Interviewer: What is the target, and where does the binder sit on it?

Designer: It is the sulfur carrier subunit of molybdopterin synthase, from Bacillaceae. Our antibody Fv is modelled against a largely hydrophobic patch of strands, bordered by a helix, loops and the C-terminal tail. Structures and outcomes alike come from computation, with nothing measured in a lab.

Interviewer: The target sequence is: MIKVLLFAHLKDALGKEEVSIDAAGLTIAAVKEKLAADFKLEGLDAVMAAVNEEFADEDTVVTDGDIVAFIPPVSGG

The starting design is: VH: QVQLVQSGAEVKKPGASVKVSCKAFGYDFTFEFTHWVRQAPGQGLEWVGWIIAKIGITNYAQKFQGRVTMTRDTSISTAYMELSRLRSDDTAVYYCARGNIEELALDIWGQGTMVTVSS VL: DIQMTQSPSSVSASVGDRVTIACRASESIGSYLNWYQQRPGKAPQLLIYAASTLQSGVPSRFSGSGSGTDFTLTINSLQPEDFATYYCQQAGMLTTTFGGGTKLEIK

Predicted complex (target, then binder):
């Protein structure tokens, strides 16, 4: 089980600040796909990811008990 | 009442470190940015970095990479900024500010903490 | 890094005047531009976010305009309390940059 923290428009879309999912052993990319499928959550392709207290890339593998955050897109244009 | 209250003024010698605190009242600071912005006497505003307290993730201006550490204690709604290897040009007022994560605006500011670095 | 250039660096004006302050970004920032007022000895205060949206409690004599690279803060009919320094800010989620400031002084 991992805990996923949702920020900004992702929080609004799901109606929750966090969810727990069975995703230990998945990459961040696969966690995004599971969230999209399980919760019909959109807008995950451009967000930044963090695992625990560090930024993570798409290939980062999550482990049981991890806290994962998806952070709003960067500004700039 | 939403506000940020900072720790008191500090006088330090070159080479020392300083840790400034910023306590949040009236809002859940864990899901917003807490920014640190400094202002040397007679100068403009200079962004130092931010922390998102809920996850503990930080980002720092390039100028401060390797010298600044931002932390928090969520049990007392407090953010911290520590700046190490101080030099005289670090003399400034250091502000914390709430950054609204959706609007990306610094809408609540602390009162500022004067840090003076002198030999 | 995005660089923000404010002009003028200072301006002298009288109560009742109209003042315009410019801010230019080194690359397009859409409408992610904020304006702050700083009175002497005080912390900055947010005036305008998203280029043109007034923060709650800000008098309607303040207005912001622009998008992309060129932005303007306008103060119509200056009041005594408006003599302060004004900063623009490129509002970024990862990083952010302030302009150099514009000091508005009483003539």
């Amino acid at each position: 089980m991992i805990k996923v923290l949702l920020f900004a428009h992702l929080k609004d879309a799901l109606g929750k600040e966090e969810v727990s999912i069975d995703a230990a052993g998945l990459t961040i990319a696969a966690v995004k796909e599971k969230l999209a499928a399980d919760f019909k959550l959109e807008g995950l392709d451009a967000v930044m990811a963090a695992v625990n207290e560090e930024f993570a890339d798409e290939d980062t593998v999550v482990t049981d008990g991890d806290i994962v955050a998806f952070i709003p897109p960067v500004s700039g244009g | 009442q939403v506000q940020l209250v900072q720790s008191g003024a500090e006088v330090k010698k070159p080479g020392a470190s300083v840790k400034v605190s910023c306590k949040a009242f009236g809002y859940d600071f864990t899901f917003e940015f807490t920014h640190w912005v400094r202002q040397a006497p007679g100068q403009g505003l200079e962004w130092v970095g931010w922390i998102i307290a809920k996850i503990g993730i930080t980002n720092y201006a390039q100028k401060f990479q390797g010298r600044v550490t931002m932390t928090r204690d969520t049990s007392i709604s407090t953010a911290y900024m520590e700046l190490s290897r101080l030099r005289s040009d670090d003399t400034a007022v250091y502000y914390c500010a709430r950054g609204n994560i959706e609007e990306l605006a610094l809408d609540i500011w602390g009162q500022g903490t004067m840090v003076t670095v002198s030999s | 890094d995005i660089q923000m250039t404010q002009s003028p660096s200072s301006v002298s004006a009288s109560v009742g005047d109209r003042v315009t302050i410019a801010c230019r970004a080194s690359e397009s920032i859409g409408s992610y531009l904020n304006w702050y007022q700083q009175r002497p000895g005080k912390a900055p205060q947010l005036l305008i976010y998203a280029a043109s949206t007034l923060q709650s409690g800000v008098p309607s004599r303040f207005s912001g305009s622009g998008s992309g690279t060129d932005f303007t803060l306008t103060i119509n009919s200056l009041q005594p309390e408006d003599f302060a320094t004004y900063y623009c800010q490129q509002a970024g989620m990862l990083t952010t940059t302030f302009g150099g400031g514009t000091k508005l002084e009483i003539k």

Numbering runs sequentially along each chain. What does VH Leu104Gln/VL Ala91Tyr do?

Designer: Neither original residue, in CDR-H3 and CDR-L3 respectively, keeps steady contact with the target. The variant is about as good a predicted binder as the start, which remains the working design. The glutamine rests against target Val74 and the tyrosine grazes it, apparently adding little.

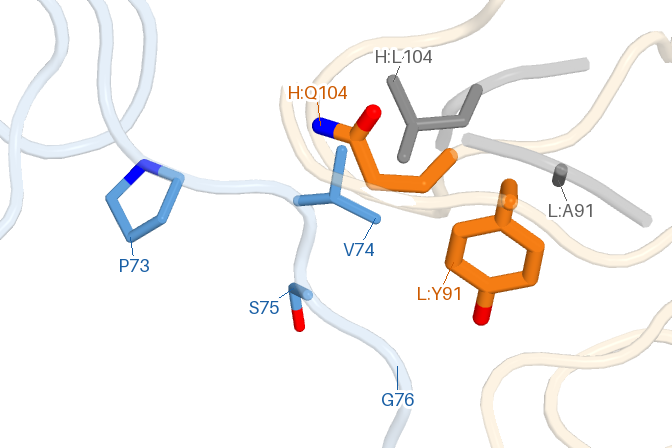
VH Leu104Gln/VL Ala91Tyr near target Val74 and Ser75, with old side chains gray, new ones orange and target residues blue. In every panel, a dashed line is a polar contact in that particular model; the text follows the consensus of the predictions, so the two can differ.

Interviewer: What about VH Phe31Tyr, in CDR-H1?

Designer: The phenylalanine lies against target Phe7 and Glu17. Predicted binding is essentially unchanged, so it stays. Tyrosine keeps both contacts and hydrogen-bonds to Glu17, while VH Ile55 loses touch with target Ile67, perhaps offsetting that bond.

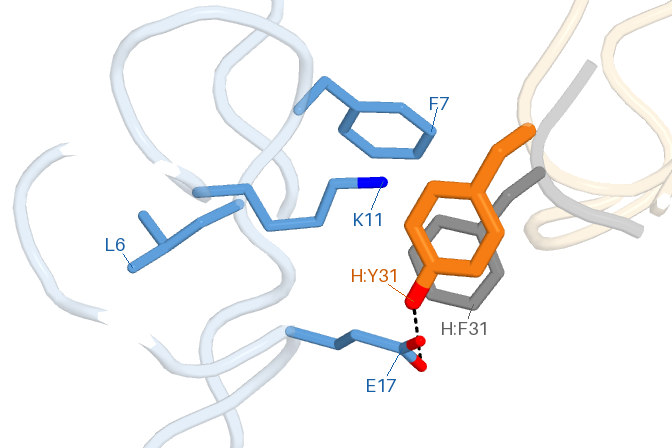
VH Phe31Tyr beside target Phe7 and Glu17.

Interviewer: And VH Ile55Leu?

Designer: This CDR-H2 isoleucine nestles among target Leu5, Asn52, Ile67 and Ala69. The variant is a poorer predicted binder and is dropped. It cannot be placed reliably on the target, so its contacts are unknown. Leucine is the same size but branches farther from the backbone, suggesting that shape matters here.

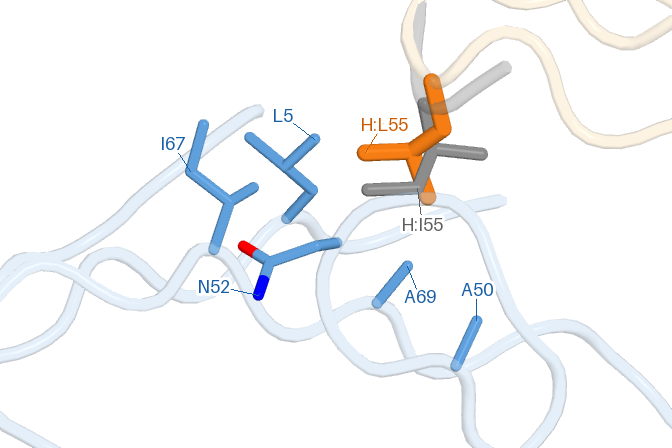
VH Ile55Leu among target Leu5, Asn52, Ile67 and Ala69.

Interviewer: How does VH Phe31Tyr/Gly56Asn fare?

Designer: VH Phe31 touches target Phe7 and Glu17, and the CDR-H2 glycine just brushes target Glu53. The pair is a comparable predicted binder and is not kept. Tyrosine retains both partners and asparagine leans on Glu53, but framework VH Arg72 loses its salt bridge to that glutamate, and VH Ile55 loses target Asn52 and Ile67. Gains and losses may cancel.

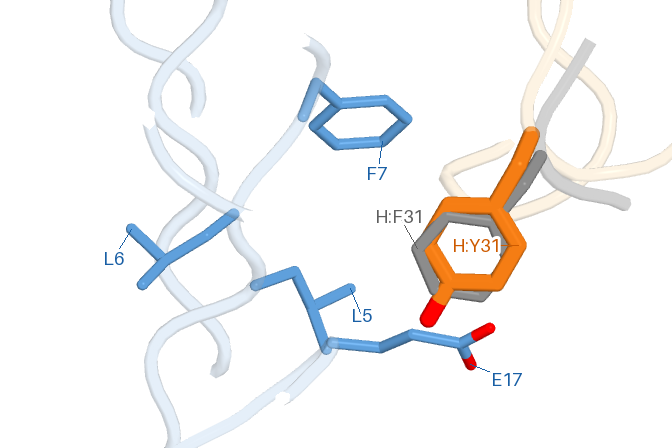
VH Phe31Tyr with target Leu5, Phe7 and Glu17.

Interviewer: What happens with VH Glu102Tyr, in CDR-H3?

Designer: The glutamate touches target Ala8 and sits near target Asp12, another negative charge. The prediction comes out about level, leaving the working design as it is. Tyrosine contacts both residues and hydrogen-bonds to Asp12. That looks favorable, so the contacts don't explain the result.

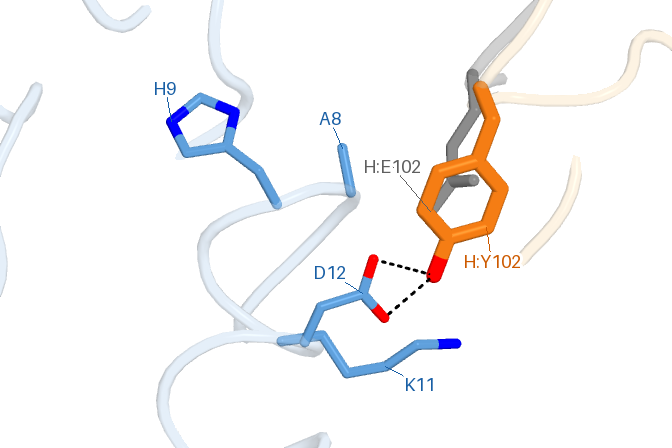
VH Glu102Tyr next to target Ala8 and Asp12.

Interviewer: And VH Phe31Trp/Ile55Trp?

Designer: The phenylalanine covers target Phe7 and Glu17, and the isoleucine target Leu5, Asn52, Ile67 and Ala69. This is a far poorer predicted binder, with no trustworthy bound arrangement, and is discarded. Tryptophan may be too bulky at VH position 55, but neither mutation can be blamed separately.

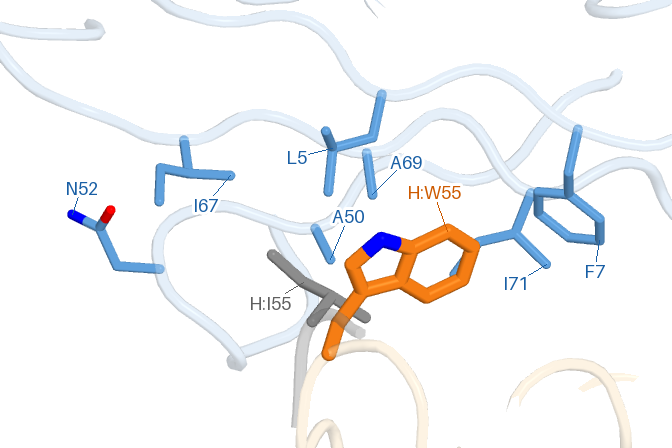
VH Ile55Trp amid target Leu5, Asn52, Ile67 and Ala69.

Interviewer: What does VL Leu94Arg do?

Designer: This CDR-L3 leucine rests on target Met48. The variant is a similar predicted binder and is set aside. Arginine reaches both Met48 and target Phe55, plausibly because its long side chain can lie along nonpolar surfaces, though without evident benefit here.

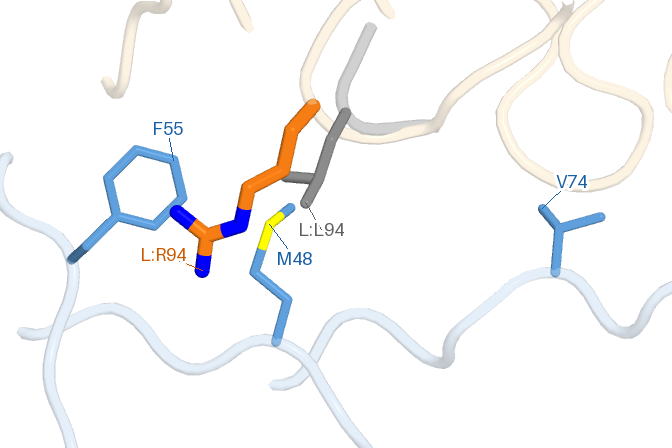
VL Leu94Arg by target Met48 and Phe55.

Interviewer: How about VH Ile57Leu, in CDR-H2?

Designer: The isoleucine contacts only target Phe55. The mutation gives a better predicted binder, which becomes the working design. Leucine meets target Ala50 and Glu54 as well as Phe55, and VH Asn59 now touches Phe55 too. Shifting the branch outward probably lets the side chain fit this surface more fully.

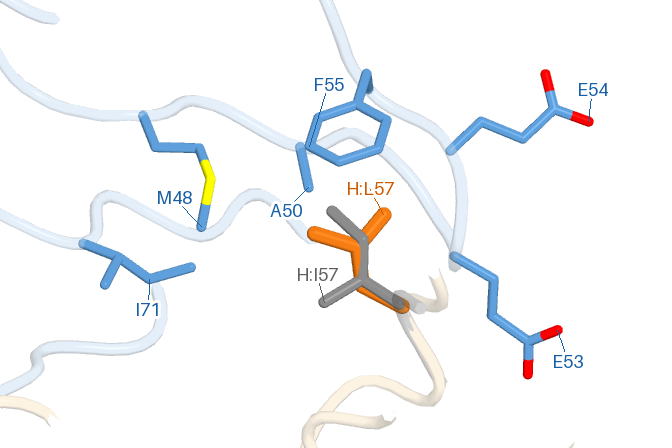
VH Ile57Leu with target Ala50, Glu54 and Phe55.

Interviewer: On that background, what about VH Glu102Trp?

Designer: The glutamate still lies on target Ala8, close to Asp12. With tryptophan, the design is a poorer predicted binder, so the mutation is dropped. The ring touches target Ala8 and His9, but VH Trp50 and VL Leu94 both lose target Met48. Its bulk may nudge the antibody off that patch.

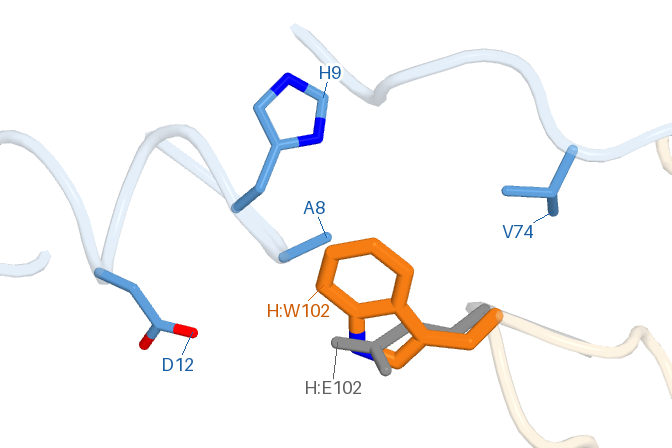
VH Glu102Trp near target Ala8, His9 and Asp12.

Interviewer: And VL Tyr32Trp, in CDR-L1?

Designer: The tyrosine lies along target Ser75 and Gly76 and hydrogen-bonds to the serine's backbone. Predicted binding hardly moves, and tyrosine stays. Tryptophan covers target Val74 and Ser75 without that bond, suggesting the tail accommodates either ring.

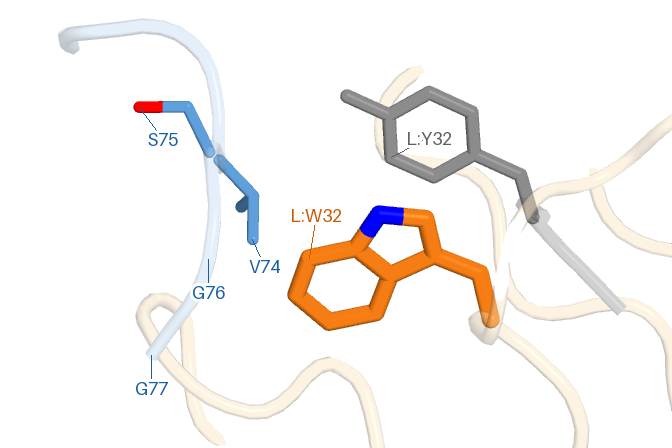
VL Tyr32Trp alongside target Val74, Ser75 and Gly76.

Interviewer: What comes of VH Glu102Tyr/VL Leu94Arg?

Designer: Beforehand, the glutamate touches target Ala8 near Asp12, and the leucine contacts target Met48 and Phe55. The combination is a better predicted binder, and both mutations join the working design. Tyrosine sits against Ala8 and Asp12, replacing a likely charge repulsion with a hydrogen bond, while arginine keeps the leucine's partners. Each alone makes no clear difference on the starting design, so the gain may depend on their pairing or on VH Leu57.

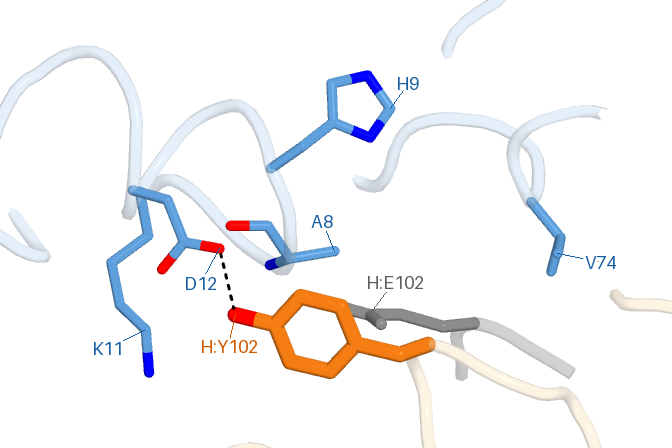
VH Glu102Tyr with target Ala8, His9 and Asp12.

Interviewer: What about VH Gly56Arg?

Designer: The glycine makes only glancing contact with target Glu53. The variant is an equivalent predicted binder and isn't carried forward. The new arginine forms a salt bridge with Glu53 as VH Arg72 loses its own, which looks like an even trade. Meanwhile, VH Ile55 swaps target Leu5 for Phe7, and VH Asp28 is no longer near the like-charged target Glu17.

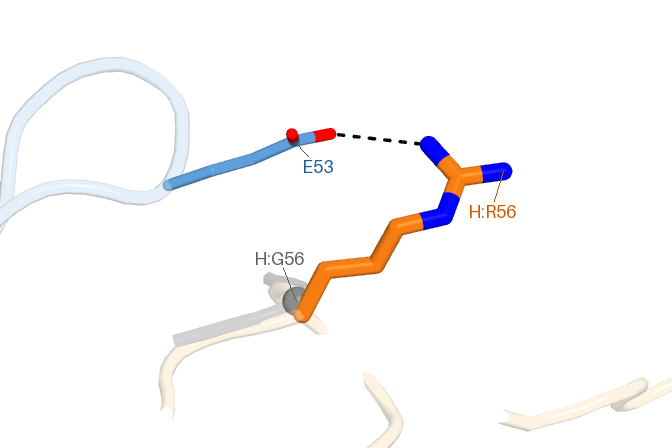
VH Gly56Arg beside target Glu53.

Interviewer: And VH Ile55Val?

Designer: In the working design, the isoleucine touches target Leu5 and Ala69. Valine makes neither a better nor a poorer predicted binder, so isoleucine remains. The smaller residue contacts target Phe7 and Ala69. Like isoleucine, it branches right next to the backbone, which may be why it is tolerated where leucine is not.

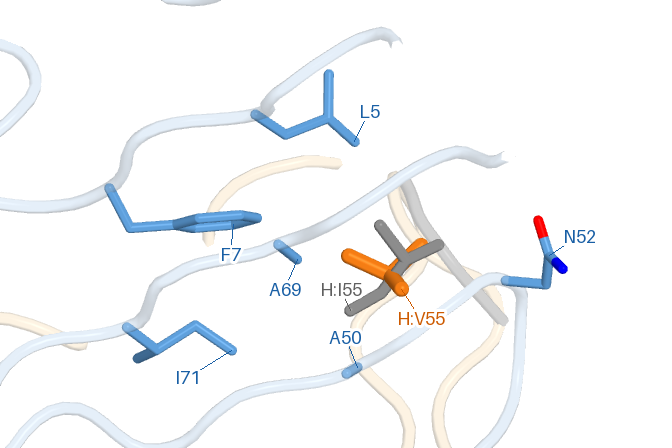
VH Ile55Val among target Leu5, Phe7 and Ala69.

Interviewer: How does VH Glu103Ile turn out?

Designer: This CDR-H3 glutamate has no lasting contact with the target. The variant is a better predicted binder and takes over as the working design. Isoleucine only skims target Val74, too little to explain the gain. Removing a charge near a nonpolar surface might help, but that is conjecture.

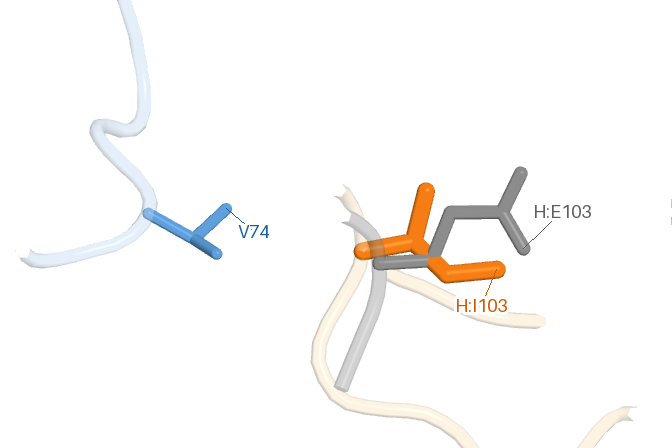
VH Glu103Ile near target Val74.

Interviewer: What about VH Ile55Arg?

Designer: The isoleucine still sits against target Leu5 and Ala69. Arginine yields a far poorer predicted binder and is rejected. There is no dependable model of its contacts, but a long, charged side chain probably suits this snug, mostly hydrophobic spot badly.

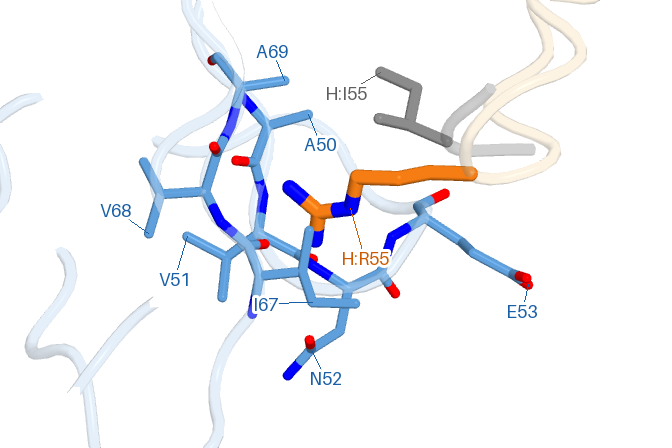
VH Ile55Arg laid onto the working design's pose, near target Asn52, Ile67 and Ala69.

Interviewer: Which design is best overall?

Designer: The one carrying VH Ile57Leu/Glu102Tyr/Glu103Ile and VL Leu94Arg. It is a far better predicted binder than the start, with a confidently modelled interface.

Its sequence is: VH: QVQLVQSGAEVKKPGASVKVSCKAFGYDFTFEFTHWVRQAPGQGLEWVGWIIAKIGLTNYAQKFQGRVTMTRDTSISTAYMELSRLRSDDTAVYYCARGNIYILALDIWGQGTMVTVSS VL: DIQMTQSPSSVSASVGDRVTIACRASESIGSYLNWYQQRPGKAPQLLIYAASTLQSGVPSRFSGSGSGTDFTLTINSLQPEDFATYYCQQAGMRTTTFGGGTKLEIK

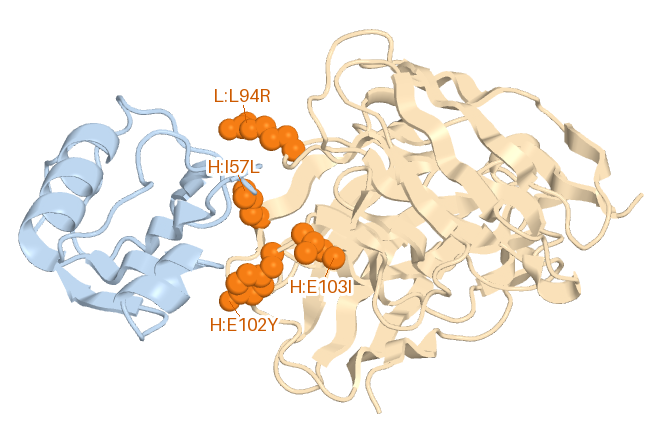
The whole final complex, with the target pale blue, the binder pale orange and side chains that differ from the start as orange spheres.

Interviewer: So what does this target want from a binder?

Designer: The predictions favor closely fitted, mostly nonpolar cover for its strands. VH Phe31, Ile52 and Ile101 gather around target Phe7, while VH Phe33 and Trp50 join VL Met93 and Arg94 around target Met48. VL Tyr32 and VH Leu104 meet the tail at target Val74.

They also favor a compact, beta-branched residue at VH 55, leucine over isoleucine at VH 57, and isoleucine over glutamate at VH 103. Tyrosine at VH 102, facing target Asp12, is favored in company with VL Arg94 and VH Leu57. They argue against leucine, arginine and possibly tryptophan at VH 55, and against tryptophan at VH 102. An added hydrogen bond or salt bridge at the rim is not, by itself, expected to strengthen binding.